Mutational analysis of an antibody Fv against a Niallia circulans PAS domain S-box protein

The site on this PAS domain S-box protein from Niallia circulans posed a problem of mixed chemistry. Its helices, strands and loops set hydrophobic side chains beside polar groups, so a binder had to cover the former without depriving the latter of hydrogen bonds. Nothing was assayed, and every structure and effect on binding was a model's prediction.

Target sequence: MNVNDTPSLDFFRILVEHVSDWIWQLNEHWQFTYSNSIVEEILGYSSAEILGQSLFSYIKADEIPTLKTKLSTAKENNKTLYNMDFTMIHRNGYDVLIETNAKPIINSQNIAIGYSGINRDITLWKKNQERATITRYN

Starting Fv: VH: DVQLQESGPGLVKPSQSLSLTCSVTGYSIDDYPQWSWIRQFPGNKLEWMGYINVQDKTSFNPSLKSRFSITRDTSKNQFFLKLNSVTTEDTATYYCTRDSLDINAMGFWGQGTSVTVSS VL: DIQLTQTTSSLSASLGDRVTISCRASQDNNAIYNWYQQKPDGTVKLLIYYTTLLESGVPSRFTASGSGRDYSLAISNLEQEDIATYFCQQKLPPRNTFGGGTKLEIK

Computed backbone of the complex, before any changes:
Amino acid sequence: MNVNDTPSLDFFRILVEHVSDWIWQLNEHWQFTYSNSIVEEILGYSSAEILGQSLFSYIKADEIPTLKTKLSTAKENNKTLYNMDFTMIHRNGYDVLIETNAKPIINSQNIAIGYSGINRDITLWKKNQERATITRYN
Amino acid sequence: DVQLQESGPGLVKPSQSLSLTCSVTGYSIDDYPQWSWIRQFPGNKLEWMGYINVQDKTSFNPSLKSRFSITRDTSKNQFFLKLNSVTTEDTATYYCTRDSLDINAMGFWGQGTSVTVSS
Amino acid sequence: DIQLTQTTSSLSASLGDRVTISCRASQDNNAIYNWYQQKPDGTVKLLIYYTTLLESGVPSRFTASGSGRDYSLAISNLEQEDIATYFCQQKLPPRNTFGGGTKLEIK
């Protein structure tokens, strides 16, 4: 980037569409208001399918109560979600391990009205870490 | 208080179209919950028919896809079903529901309206 | 093609009994399971959401459990107001499937 140039909206859109991470926005009710196309690679749902859906429709059932508490507390305190791990469910019913990083969307009254963030599929990374652990020295 | 109320004809002739209205009070339908139709056949079997959401996106049970539509009128806070080419197998009690997104379940149901399809 | 089976269509029990209503899925797909009560007058209310969580205002004598393909609703200390038909529901978008229902009667 040149020091005084502002990136175009087209450049930003191209960058967001070509990252390997799932980029999203949620409203204050934890419903998807934006998603890039990477969600289809990760969960098997198109971005159009998940718009308007609750985040919790895609969370492993036994993790939902804990996650709702963590998210509600974070929202009440305008807190960033930092390296938060949880399990989502693929369209075909299998587990996908997700690491999330997200920031609150703050209105003019300093109240969180949603979150925007990045989800990373860490399923493969965790499998590779487990393989490396198994094969070391033994 | 969120309330849903179904209305429409109780009797429809075969091959005609069934039209039902769900009137919602205490909550705006121009919001992100899913607004659904469910029917209950004689013998108690429940069938989810489909939903409409805030972006007018619909999703339908595959068994109904070619005959069924859902629309809404946000100015009246109502949503509608239309089922074309009905047969006696469409005789059922029809419920409208709100799928409460924070619990991912149908927390609010209308009282149901009975529809008979006969000559 | 997901099916949700409640093999017992009708169940008769005495006041104060404990009853268990079963729901079996045709596949283990990590779906969410809800339970609904339909009173004889046709009114329907939510009892259980997210497989095990009790809806507000529902008596604690209702409990639910399950994993994999097998899910159940238990009613302890059965009361007259519990006369109803009970339905399980499976949800994993876009799927939304109900069981066939279990009618509970009091002897």

Numbering is sequential along each chain. H: and L: mark the binder's heavy and light chains, and unprefixed residues belong to the target. Each mutant was made from and compared with the best design so far, the reference, and only improvements were carried forward.

1. In CDR-H2, H:Gln55 to Ala was combined with H:Lys57 to Val. The glutamine had no stable contact, while the lysine hydrogen-bonded to the Ala48 backbone. Our model estimated that the pair boosted binding, and this mutant became the reference. Both new residues lay against Leu51, the valine also met Glu49, and H:Asn53 gained a hydrogen bond to the Leu51 backbone. Compact nonpolar groups probably suited this leucine better than long polar ones.

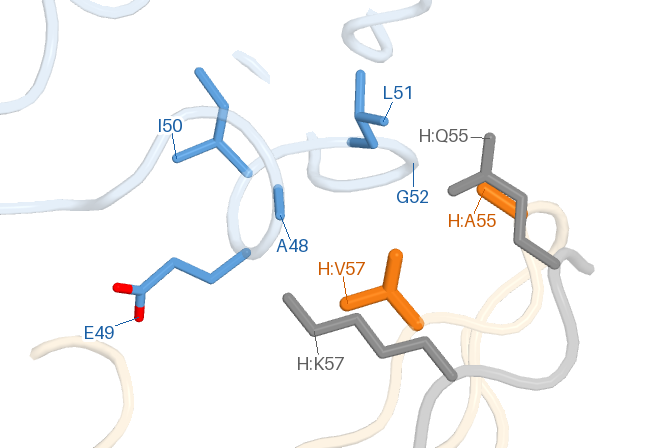
H:Lys57 to Val and H:Gln55 to Ala beside Ala48, Glu49 and Leu51, with old side chains gray, new ones orange and target residues blue. Only one of the repeated predictions is pictured each time, with dashes for its possible hydrogen bonds; the text follows the consensus of the predictions, so the two can differ.

2. H:Asp102 to Thr in CDR-H3 accompanied L:Leu92 to Phe in CDR-L3. The aspartate's backbone had hydrogen-bonded to Lys68, and the leucine had grazed Ile89, His90, Arg91 and Gly93. The predicted verdict on binding was much worse. The model could not place this mutant reliably, leaving no contacts to explain the loss.

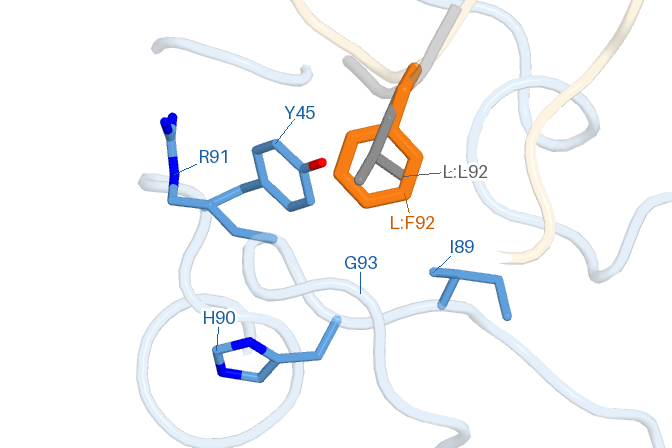
L:Leu92 to Phe near Ile89, His90, Arg91 and Gly93.

3. H:Asn104 to Leu in CDR-H3 was paired with L:Ile32 to Phe in CDR-L1. The asparagine had brushed Phe56 and Ser57, and the isoleucine Ala61. Carrying both, the binder formed a weaker predicted interaction than the reference. The larger hydrophobic groups pressed more fully against those same residues, so added contact evidently did not ensure a gain. Leucine may have been a poor neighbour for the Ser57 hydroxyl.

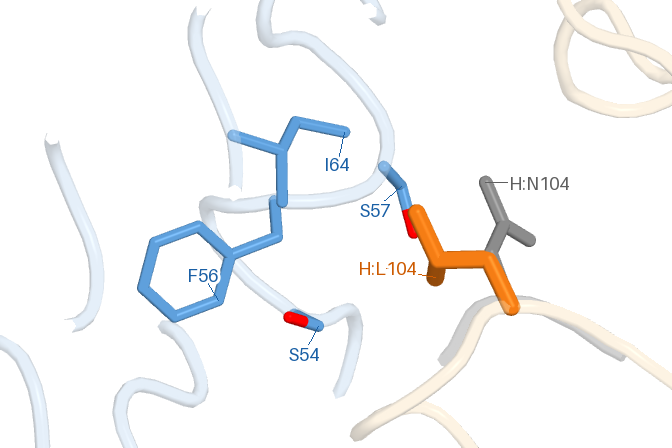
H:Asn104 to Leu beside Phe56 and Ser57.

4. H:Gln34 to Ile in CDR-H1 came with L:Leu53 to Phe in CDR-L2. The glutamine had hydrogen-bonded to Gln53, and the leucine lacked a persistent contact. The predicted binding outlook was positive, and the mutant became the reference. In a shifted pose, the isoleucine rested on Gly52 and Gln53, while the phenylalanine reached Pro65 and Lys68. An aromatic ring can cover both a proline ring and a lysine's aliphatic stem, which plausibly contributed.

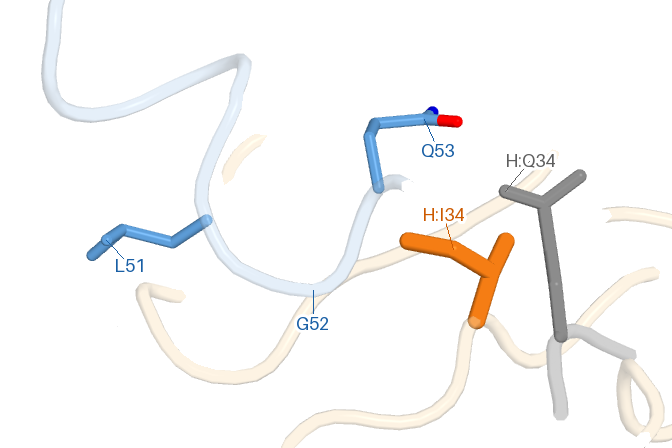
H:Gln34 to Ile beside Leu51, Gly52 and Gln53.

5. This mutant combined H:Tyr32 to His, H:Leu101 to Ala and L:Lys91 to Ser. The tyrosine had lain against Thr33 and Gly52, the leucine against His29, and the lysine lightly against Gln53 and Ser57. Together, the mutations were predicted to make a far looser binder. No dependable pose emerged, although shrinking all three side chains may have removed too much contact surface.

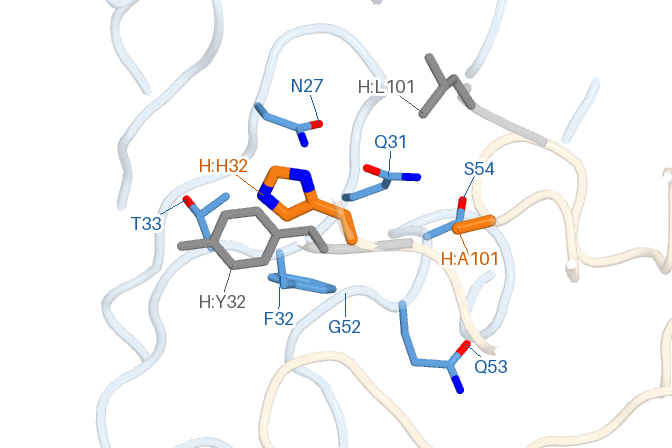
H:Tyr32 to His and H:Leu101 to Ala near Gln31, Thr33 and Gly52.

6. H:Tyr32 to Phe removed the hydroxyl from the ring contacting Thr33 and Gly52, while H:Ala55 to Tyr enlarged a residue that skimmed Ala48 and Leu51. Our model estimated that this diminished binding. The pose shifted, bringing the phenylalanine to Asn27, His29 and Gln31, and the tyrosine onto Leu51 and Gly52. H:Ile34 left Gly52 and Gln53, and H:Tyr51 lost its hydrogen bond to Gln53, losses that probably outweighed the new contacts.

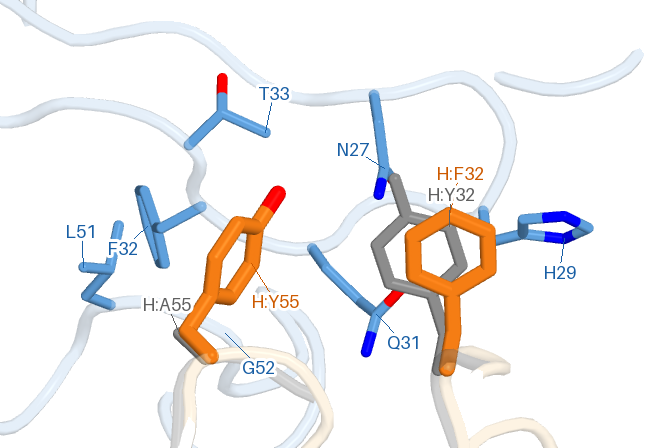
H:Tyr32 to Phe and H:Ala55 to Tyr near Gln31, Thr33, Leu51 and Gly52, with the old binder laid onto the new pose.

7. H:Asn53 to Leu and H:Asn104 to Leu replaced amides with hydrocarbon. The first asparagine had hydrogen-bonded to the backbone of Ala48 and Leu51, the second to Gln53 and Ser57. The computed verdict on binding was sharply worse. The pose moved, with H:Leu53 against Gly52 and H:Leu104 against Ser54, Phe56 and Ser57. Leucine side chains cannot hydrogen-bond, so the target's polar groups were probably left less well satisfied.

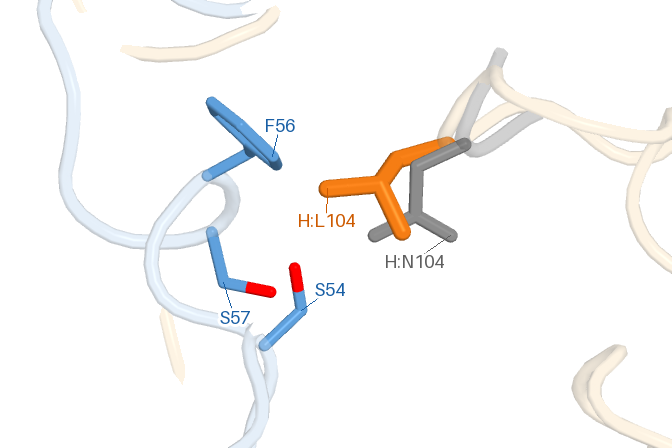
H:Asn104 to Leu near Ser54, Phe56 and Ser57, with the old binder laid onto the new pose.

8. H:Ile34 to Ser, H:Asn53 to His and H:Leu101 to Phe altered every heavy-chain CDR. The isoleucine had covered Gly52 and Gln53, the asparagine had bonded to the Ala48 and Leu51 backbone, and the leucine had touched His29. With these mutations, the modelled interaction was far weaker than that of the reference. The pose was too uncertain to interpret, though disturbing the fit around Leu51 to Gln53 was a possible cause.

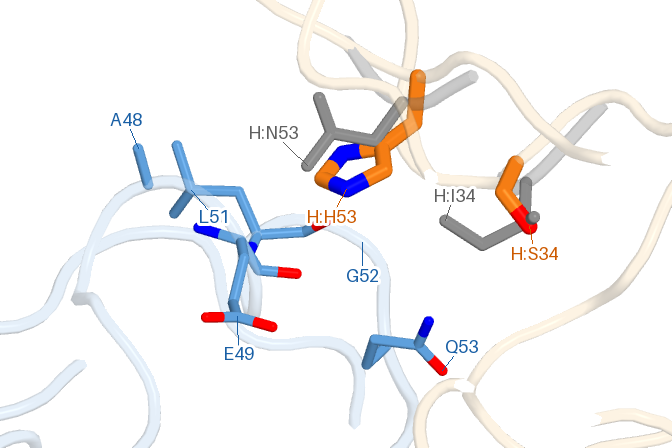
H:Asn53 to His and H:Ile34 to Ser near Ala48, Leu51, Gly52 and Gln53, with the mutant laid onto the earlier design's pose.

9. H:Asp102 to Ser was joined by L:Pro93 to Lys in CDR-L3. The aspartate had hydrogen-bonded to His29. The proline had nestled against Tyr45, Ser57 and Tyr58, its backbone bonding to Tyr45. The predicted outlook for binding was strongly negative. No trustworthy complex was obtained, but a flexible, charged lysine may have been a poor substitute for a rigid ring among tyrosines.

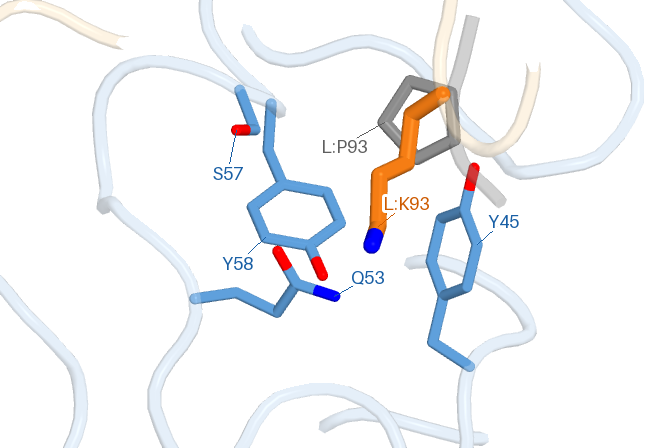
L:Pro93 to Lys near Tyr45, Ser57 and Tyr58.

10. H:Leu101 to Arg and H:Asp102 to Ser changed neighbouring residues that both touched His29. The pair was expected to make the binder much looser than the reference. Both replacements still met His29, and the serine's backbone bonded to His29 and Ser54, but H:Val54 lost Leu51. These contacts hardly explained so large a decline. The shift from negative to positive charge beside His29 may have mattered.

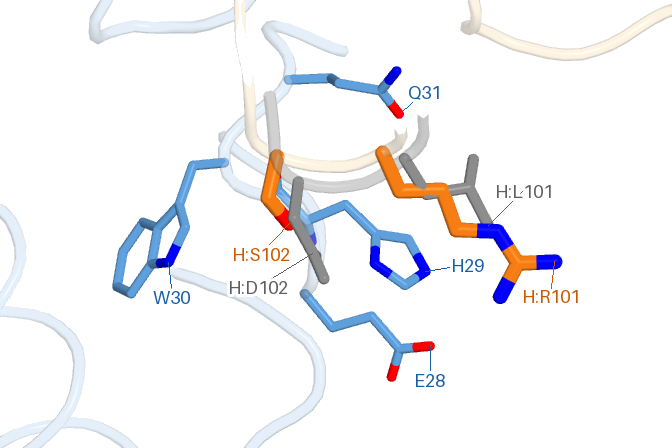
H:Asp102 to Ser and H:Leu101 to Arg near Glu28, His29 and Gln31.

11. H:Val54 to Ile, H:Leu101 to Phe and L:Phe53 to Tyr enlarged residues that contacted, respectively, Leu51, His29, and both Pro65 and Lys68. Our model estimated that binding diminished. The heavy-chain replacements kept their partners, but the tyrosine retained only Lys68, and H:Ile34 lost Gln53. The added bulk perhaps disturbed an already close fit.

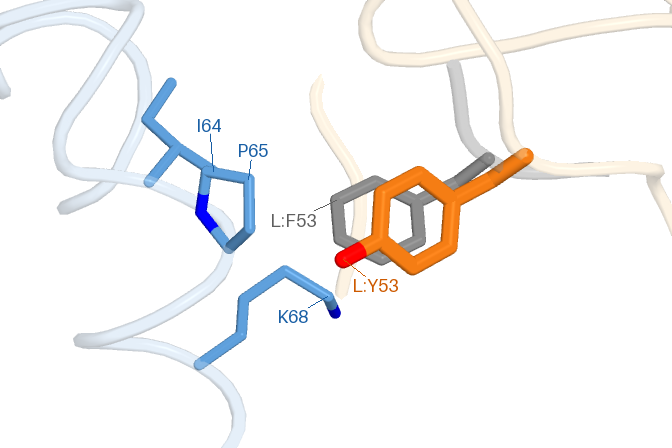
L:Phe53 to Tyr near Ile64, Pro65 and Lys68.

12. H:Pro33 to Val, H:Ile103 to Asp and L:Pro94 to Leu changed residues in only marginal contact with Gln31, Ser54 and Arg91, respectively. The predicted verdict was improved binding, and the mutant became the reference. The leucine settled against Tyr45, whereas the valine only grazed Gln31 and Gly52 and the aspartate held no lasting contact. H:Ser100 gained hydrogen bonds to Gln31 and the Gly52 backbone, and the H:Tyr32 backbone bonded to Gln31. Part of the benefit may therefore have come indirectly, through loop adjustment.

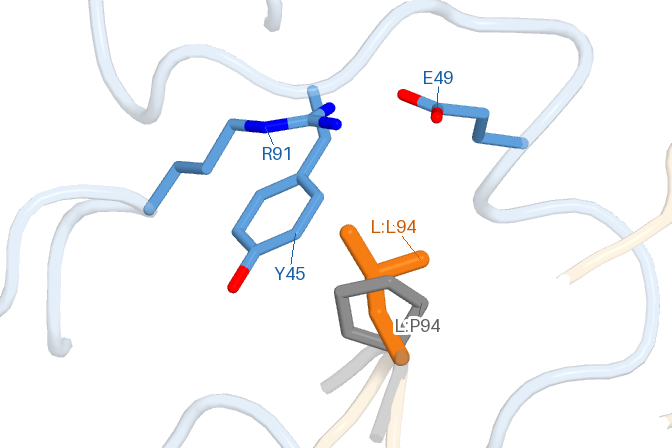
L:Pro94 to Leu near Tyr45, Glu49 and Arg91.

13. H:Tyr32 to Ser and H:Val33 to His were combined with H:Tyr51 to Asp. H:Tyr32 had engaged Gln31 and Thr33, the valine had brushed Gln31 and Gly52, and H:Tyr51 had hydrogen-bonded to Gln53. Carrying these, the binder formed a far weaker predicted interaction. In the shifted pose, the serine met His29, the histidine skimmed Gln31 and the aspartate found no steady partner. H:Ile34 lost Gly52 and Gln53, and H:Asn53 lost Ala48, suggesting that the tyrosines had helped position their neighbours.

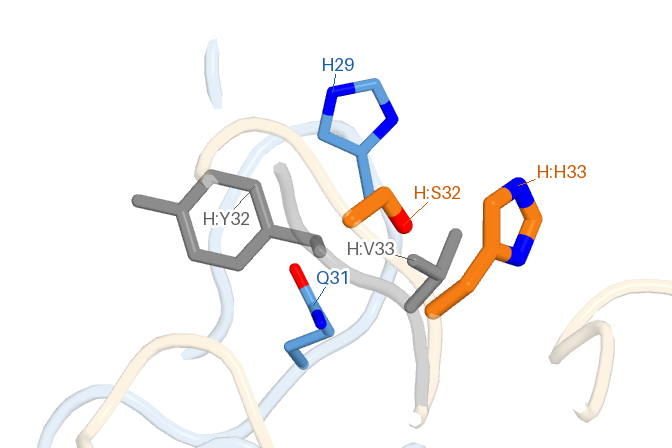
H:Tyr32 to Ser and H:Val33 to His near His29 and Gln31, with the old binder laid onto the new pose.

14. H:Val57 to Asn accompanied L:Ala31 to Tyr in CDR-L1. The valine had rested on Ala48 and Glu49, and the alanine had just reached Ala61. The computed binding outlook was markedly negative. The asparagine kept the valine's partners and the tyrosine met Ile89, but H:Ser100 lost its hydrogen bonds and H:Val54 left Leu51. Either the new polarity or the new bulk could have unsettled these contacts.

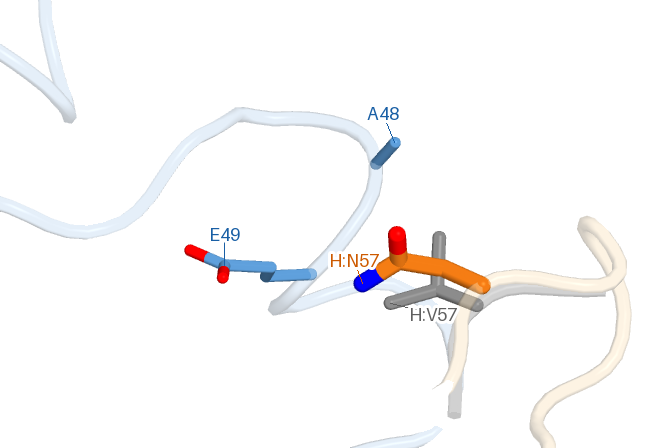
H:Val57 to Asn beside Ala48 and Glu49.

Mutant 12 was the best design overall, with a confidently modelled interface and far better predicted binding than the start. It carried H:Pro33 to Val, H:Gln34 to Ile, H:Gln55 to Ala, H:Lys57 to Val, H:Ile103 to Asp, L:Leu53 to Phe and L:Pro94 to Leu.

Final Fv: VH: DVQLQESGPGLVKPSQSLSLTCSVTGYSIDDYVIWSWIRQFPGNKLEWMGYINVADVTSFNPSLKSRFSITRDTSKNQFFLKLNSVTTEDTATYYCTRDSLDDNAMGFWGQGTSVTVSS VL: DIQLTQTTSSLSASLGDRVTISCRASQDNNAIYNWYQQKPDGTVKLLIYYTTFLESGVPSRFTASGSGRDYSLAISNLEQEDIATYFCQQKLPLRNTFGGGTKLEIK

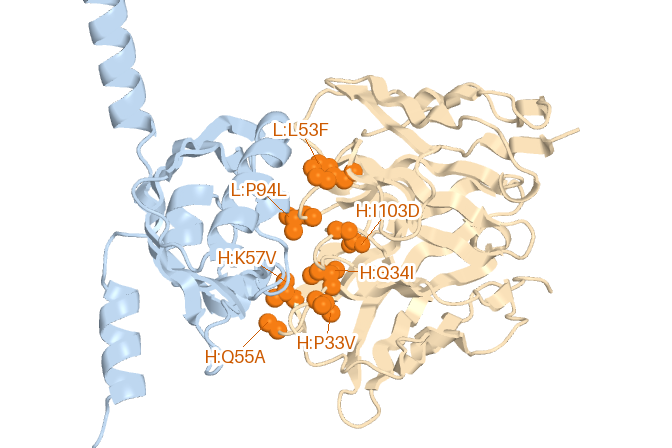
The final complex, with the target pale blue, the binder pale orange and side chains that differ from the start as orange spheres.

No mutation was tested alone, so preferences at single positions remained inferences. The predictions favored compact nonpolar side chains at H:34, H:54, H:55 and H:57 around the stretch from Ala48 to Gln53, with hydrogen bonds from H:Tyr51, H:Asn53 and H:Ser100. They favored H:Tyr32 at Gln31 and Thr33, H:Leu101 and H:Asp102 at His29, and H:Asn104 at Ser57. In the light chain, they favored L:Phe53 over Pro65 and Lys68, and L:Pro93 and L:Leu94 against Tyr45. They disfavored combinations that replaced hydrogen-bonding asparagines with leucine, removed the heavy-chain tyrosines at the interface, altered H:Leu101 or H:Asp102, or added bulk where the fit was already close.